The target is kinesin light chain from leotiomyceta.

Target sequence: METRKEKLGSNHPDTLISIANLASTYRNQGRWEEAEKLEVEVMETSKEKLGSDHPDTLISIANLASTFWNQGRWEEAEKLDMEVMETSKERLGSDHPSTLTSMANLASTYRNQETRKEKLRSDHPDTLISMANLASTYRNQGRWEEAEKLEVEVIETSKEKLGSDHPDTLNSMANLASTYRNQGR

Starting binder sequence: RSRRQELSERLAALLARFPRSGDDSDREELEEELEEFREDFERYAEANDDDQPFVDAIRRVLDPLLEAVRR

In silico complex, binder last:
């Protein structure tokens, strides 16, 4: 059968509802990539058929934003939720449930983005340098067990971020070996 | 303009400021305004026991936004 028949079947309201329901099932199962594929199709078809401002189109955009959010793609979720919020506020009002829901999703996205930034700061190389300097101070004071605890943490983080063969990781290993030698006295 | 719309518009404006609040003084100012908003909002919530769906919706925005501002 020709493209026309497939296009009419794909664009039919019942067909879009069926695809959206299947995507919702995939989301409930945590199958985010499969949900995303279907949700992009629903959103694109809804924009073409109904327009970007249509309530059903806004729902489809919000569903895709939710899938991105669960995948940790918070910048992509943010963009879609802002689109929903701005359109819903203009069409339906600032106190409409759709507008408030998109606002809540944005706030949750901002919180997750900030949490990610905070975690990256704790893993930052300057933080590792500070820990290594403190460990050296403990070694100079003869506090070998306290130095070991910090040195192990520096090695583990340095392996993860820089690799096992990186000069800074190897230097950290040498420091721990020195600490062990002094404990074995 | 209803009291609900006033609160929701005010919160939307505060939410929109978050991406632009890049330094510590901007974040501190935004946090202070959010705390002032929260006080006004809680008075509304106490006075309007029968508007729980709206009150819950506002909390879903306010709580994570305060967390984001505080880091």

All structures here are models, and every effect on binding is a prediction drawn from them, not a measurement.

The first design makes two swaps in the binder's third helix, P64->H + E67->Q, and predicted binding is greatly improved. P64 rests against target A107 and R111. Histidine keeps the A107 contact, reaches S108 and hydrogen bonds to R111, while Q67 replaces a salt bridge to that arginine with a hydrogen bond. Elsewhere, binder S8 gains a hydrogen bond to the backbone of target S94, and binder F54 meets target D95. Removing a proline may also steady the helix, though neither swap is tested alone. This design becomes the incumbent, the best so far and the basis for further swaps.

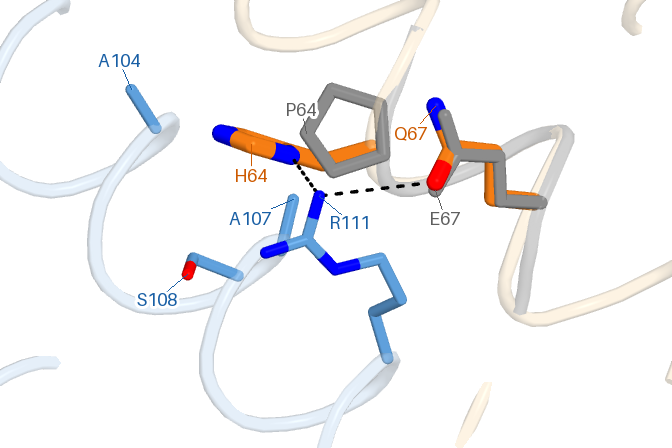
P64->H + E67->Q beside target A107, S108 and R111, with the old binder overlaid on the new pose, old side chains in gray, new ones in orange and target residues in blue. Dashes in these pictures mark polar contacts in a single prediction; a bond that most other predictions lack is treated as absent in the text.

L11->M + L15->Q gives a far poorer predicted binder. In the incumbent's first helix, L11 touches target M103, and L15 nestles among M103, L106, A107 and Y110. The variant has no reliable binding pose. A polar amide plausibly suits this hydrophobic patch badly, but the methionine may contribute too.

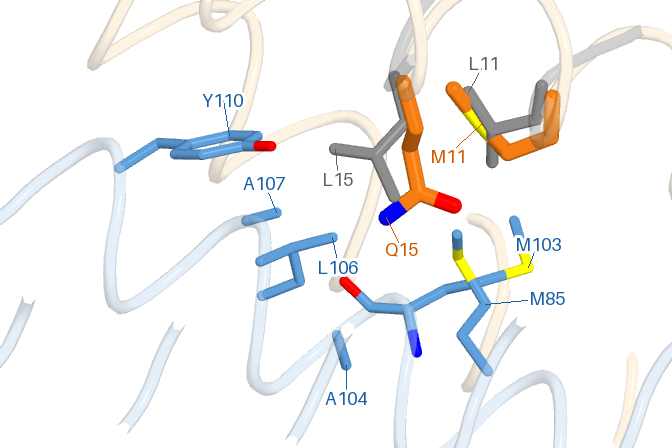
L15->Q + L11->M overlaid on the incumbent's pose, near target M103, L106, A107 and Y110.

With S2->Y + L11->F, predicted binding is sharply reduced. Binder S2, near the chain's start, only grazes target D95, while L11 lies against target M103. No dependable pose emerges for the two aromatic replacements, so crowding at position 11 is only a possible explanation.

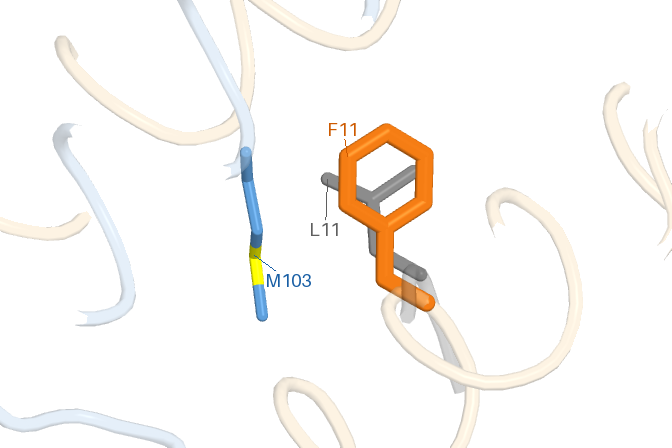
L11->F beside target M103.

Predicted binding is reduced by H64->S + R71->D. Serine retains the contact with target A107 and the hydrogen bond to R111 but misses S108, and binder Q67 loses its own bond to R111. At the binder's tail, R71 touches target E114 and hydrogen bonds to T115. Aspartate gives up both and brings a negative charge near target E118. Lost packing and charge repulsion could each matter.

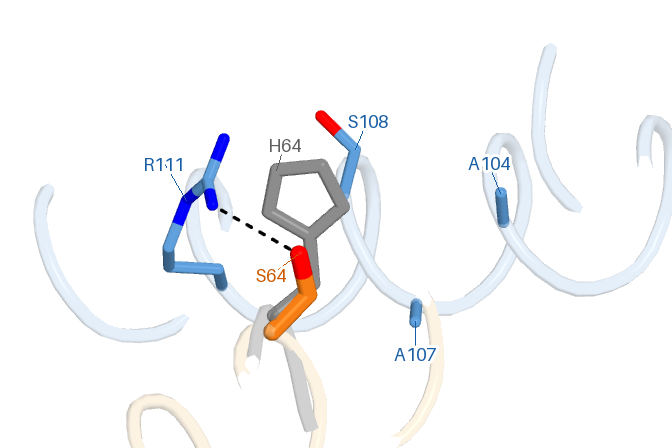
H64->S near target A104, A107, S108 and R111.

G22->A + R71->Y leaves predicted binding essentially unchanged. Binder position 22 sits in a loop and has no lasting target contact as either residue. Y71 preserves the hydrogen bond to target T115 and spreads across E114, T115 and E118. The broader contact brings no evident gain, and the incumbent stays.

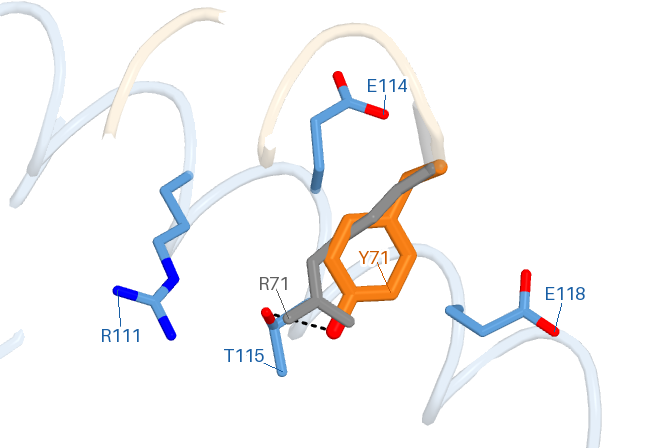
R71->Y among target R111, E114, T115 and E118.

The design with R27->L + I58->T is a much poorer predicted binder. R27, on the second helix, forms a salt bridge with target E114, although it also lies near the positive K117. Binder I58 just brushes target L100. The variant cannot be placed with confidence. Leucine cannot form the salt bridge, and threonine may weaken the binder's own hydrophobic packing.

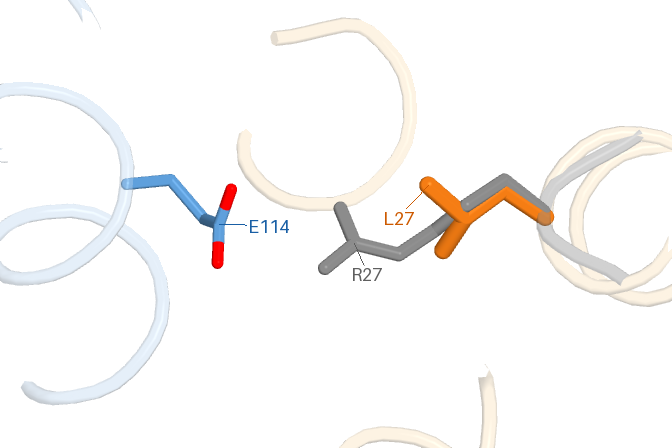
R27->L overlaid on the incumbent's pose, near target E114.

After F18->Y + Q67->E, predicted binding is about the same. Tyrosine keeps the phenylalanine's contacts with target Y110 and E114 and adds a hydrogen bond to E114. E67 restores the original salt bridge to target R111. This hints that H64 mattered more than Q67 in the first design, although Y18 could be masking a loss. Neither swap is kept.

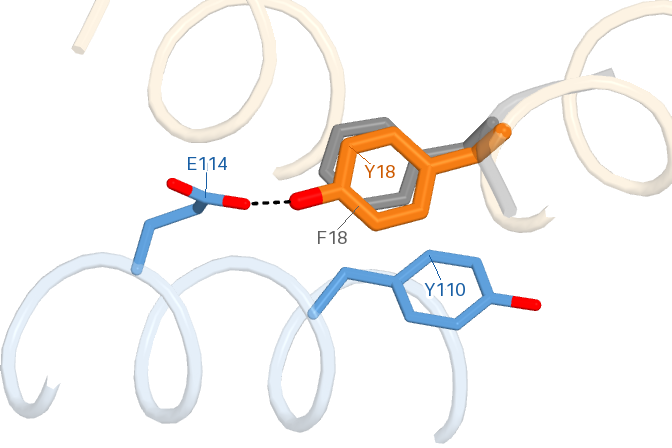
F18->Y beside target Y110 and E114.

E9->D + R27->A reduces predicted binding. In the first helix, E9 hardly reaches target S94. The shorter aspartate hydrogen bonds to it, but neighboring binder S8 loses its bond to the S94 backbone. A27 has no stable target contact, so the salt bridge to E114 disappears. Both designs that remove R27 fare worse, which suggests that this charge pair is useful.

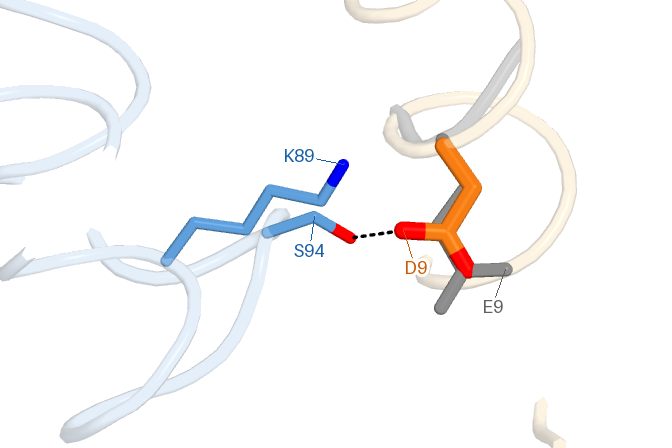
E9->D near target K89 and S94.

A large reduction in predicted binding follows R4->F + L15->I. Binder R4 lies against target D95 and forms a salt bridge with it, which phenylalanine cannot do. Isoleucine is hydrophobic like L15, but it branches closer to the backbone and may fit differently among target M103, L106, A107 and Y110. Without a trustworthy pose, these explanations remain tentative.

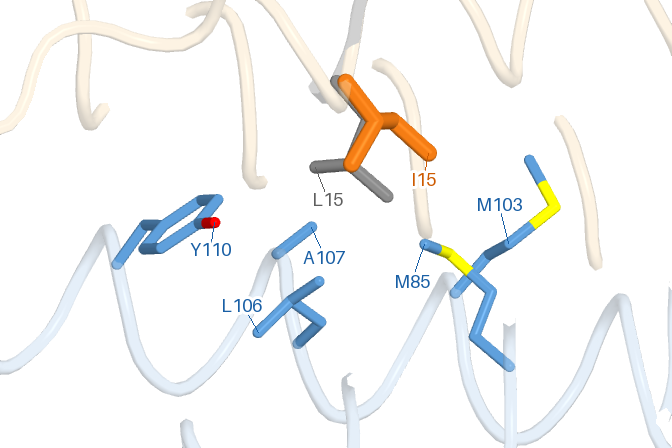
L15->I overlaid on the incumbent's pose, near target M85, M103, L106, A107 and Y110.

P19->T + H64->N makes a markedly poorer predicted binder. Binder P19 leans on target Y110, whereas threonine hydrogen bonds to it. N64 reproduces the histidine's contacts with target A107, S108 and R111, and binder S8 loses its bond to the backbone of target D95. These modest shifts do not explain so large a drop.

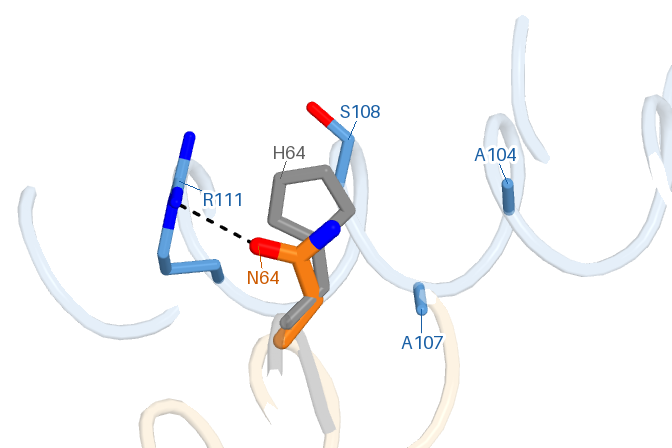
H64->N near target A104, A107, S108 and R111.

For S8->Y + L65->M, predicted binding is heavily reduced. The small binder S8 fits against a target loop, hydrogen bonding to the S94 side chain and the backbones of S94 and D95. Binder L65 only skims target A107 and Y110. No convincing pose is found for the variant. Tyrosine is probably too bulky to preserve that close network, though M65 may share responsibility.

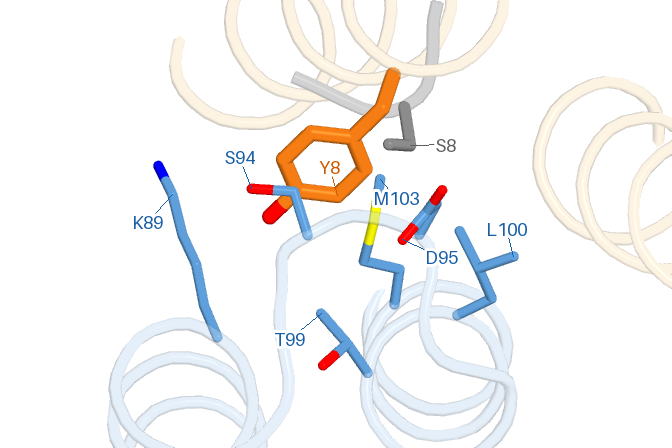
S8->Y near target K89, S94, D95, L100 and M103.

With A57->N + R71->Q, predicted binding is improved. N57, in the third helix, touches target L100 just as alanine does. Q71 keeps the arginine's contact with target E114 and its hydrogen bond to T115, then also settles against T115 and bonds to its backbone. The neutral amide seems well matched to this polar edge, but its effect cannot be separated from that of N57. Both swaps are carried forward in the new incumbent.

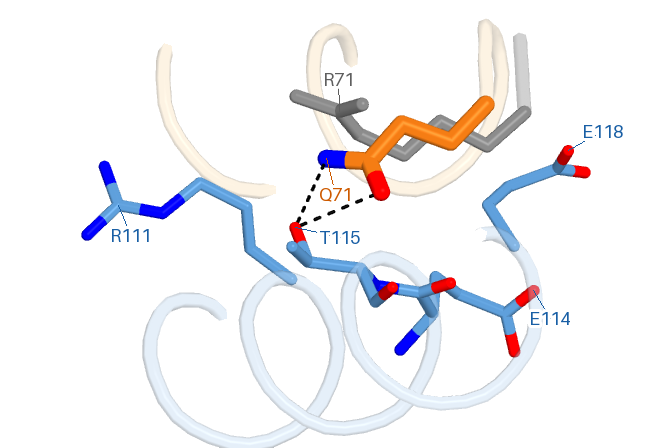
R71->Q among target R111, E114, T115 and E118.

E9->L + A12->P yields a poorer predicted binder than this incumbent. L9 stays as marginal to target S94 as glutamate is. P12 keeps the alanine's contact with target M103 and adds K89, but binder S8 loses its bond to the backbone of target D95. Proline lacks the backbone hydrogen that a helix uses, so it may distort the segment that positions S8.

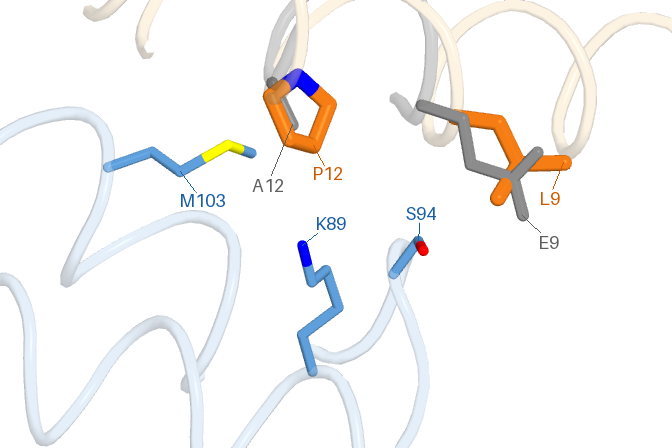
A12->P + E9->L near target K89, S94 and M103.

Predicted binding is drastically reduced with L11->A + F18->E, and the modeled pose becomes uncertain. Alanine offers target M103 less surface than leucine does. Glutamate removes the ring lying against target Y110 and E114, and could place a negative charge next to the acidic E114. Either change might loosen the first helix's hold.

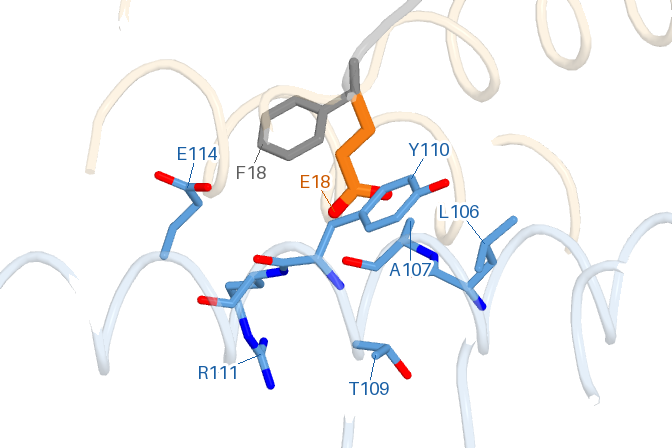
F18->E overlaid on the incumbent's pose, near target L106, A107, Y110, R111 and E114.

L11->Q + Q67->L is also a far poorer predicted binder, with no well-defined pose. The first swap puts a polar group where leucine meets target M103. The second removes the amide that hydrogen bonds to target R111. Both plausibly mismatch the surface they face.

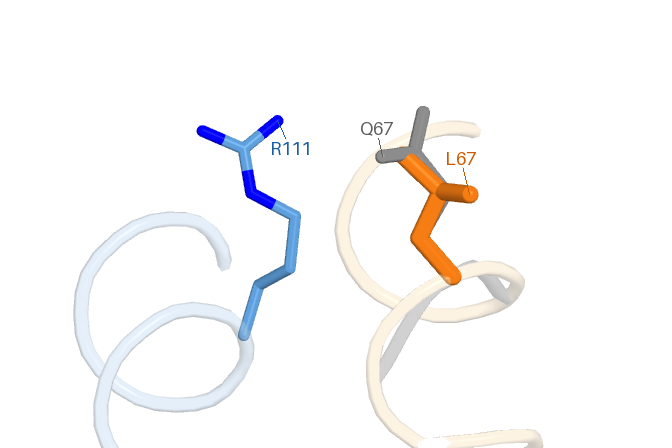
Q67->L overlaid on the incumbent's pose, near target R111.

R20->I + Q71->A leaves predicted binding roughly unchanged. Binder R20 has no persistent target contact, while I20 touches target E114 and bonds through its backbone to K117. A71 still meets E114 but loses the hydrogen bonds to target T115. Nearby, binder L65 gains contact with target A107, binder A68 shifts from Y110 to E114, and binder F18 leaves E114. Gains may offset losses, or the T115 bonds may matter little. The incumbent stands.

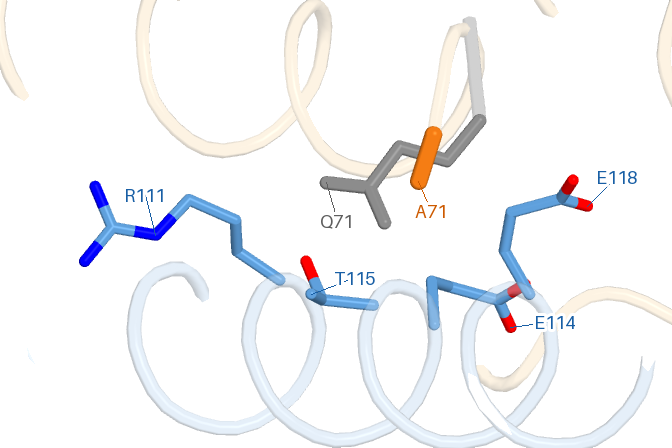
Q71->A near target R111, E114, T115 and E118.

With L11->V + Q67->D, predicted binding shows no clear change. Valine still touches target M103, and aspartate forms a salt bridge with target R111. Binder S8 loses its bonds to the side chain of target S94 and the backbone of D95, and binder A12 slips off M103. Position 11 can therefore accept a smaller branched hydrophobic residue, at least alongside D67, and not every S8 bond is essential. These swaps are not retained.

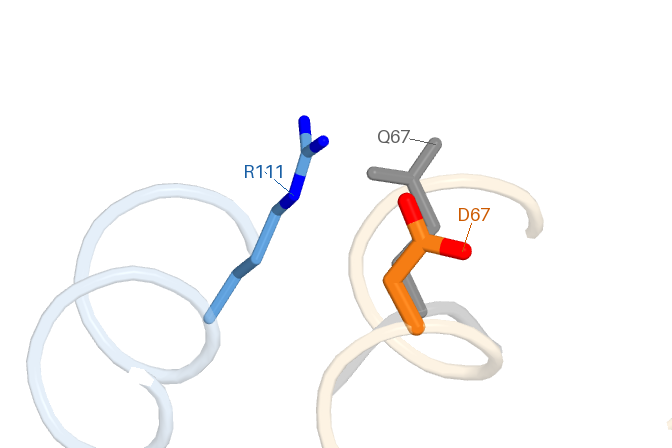
Q67->D beside target R111.

The best design overall carries A57->N + P64->H + E67->Q + R71->Q. It is a far better predicted binder than the starting sequence, and its interface is modeled with confidence.

Final binder sequence: RSRRQELSERLAALLARFPRSGDDSDREELEEELEEFREDFERYAEANDDDQPFVDNIRRVLDHLLQAVRQ

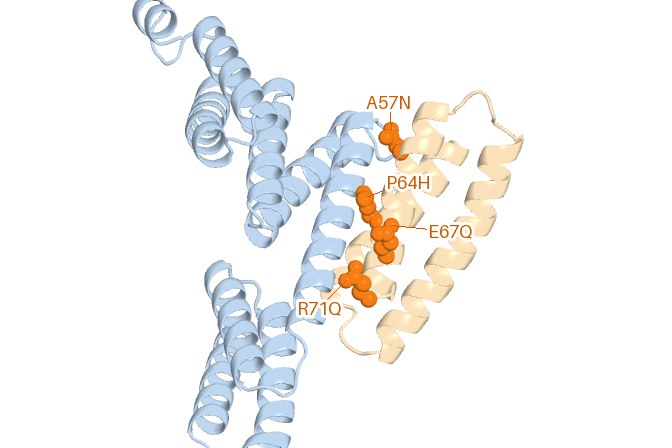
The whole final complex, with the target in pale blue, the binder in pale orange and the side chains that differ from the start as orange spheres.

Because every design pairs two swaps, the preference at any single position is an inference. The predictions favor a hydrophobic face on the binder's first helix, covering target M103, L106, A107 and Y110. That means leucine or valine at 11, alanine at 12, leucine at 15, an aromatic ring at 18 and proline at 19. Around this face, they favor a small serine at 8 against the target's S94 and D95 loop, and arginines at 4 and 27 to pair with target D95 and E114.

On the third helix, binder F54 and V61 stay untested against target L100, M103 and A104. The predictions favor histidine at 64, reaching target A107, S108 and R111, and an amide or acid at 67 to engage R111. Asparagine at 57 is favored together with glutamine at 71, beside target T115, though position 71 tolerates other neutral residues.

The predictions argue against polar residues at 11, 15 or 18, apart from tyrosine at 18, and against added bulk at 8 or 11. They also disfavor proline at 12 or 64, removal of either salt-bridging arginine, and an acidic tail near target E118. An extra contact does not by itself ensure better predicted binding.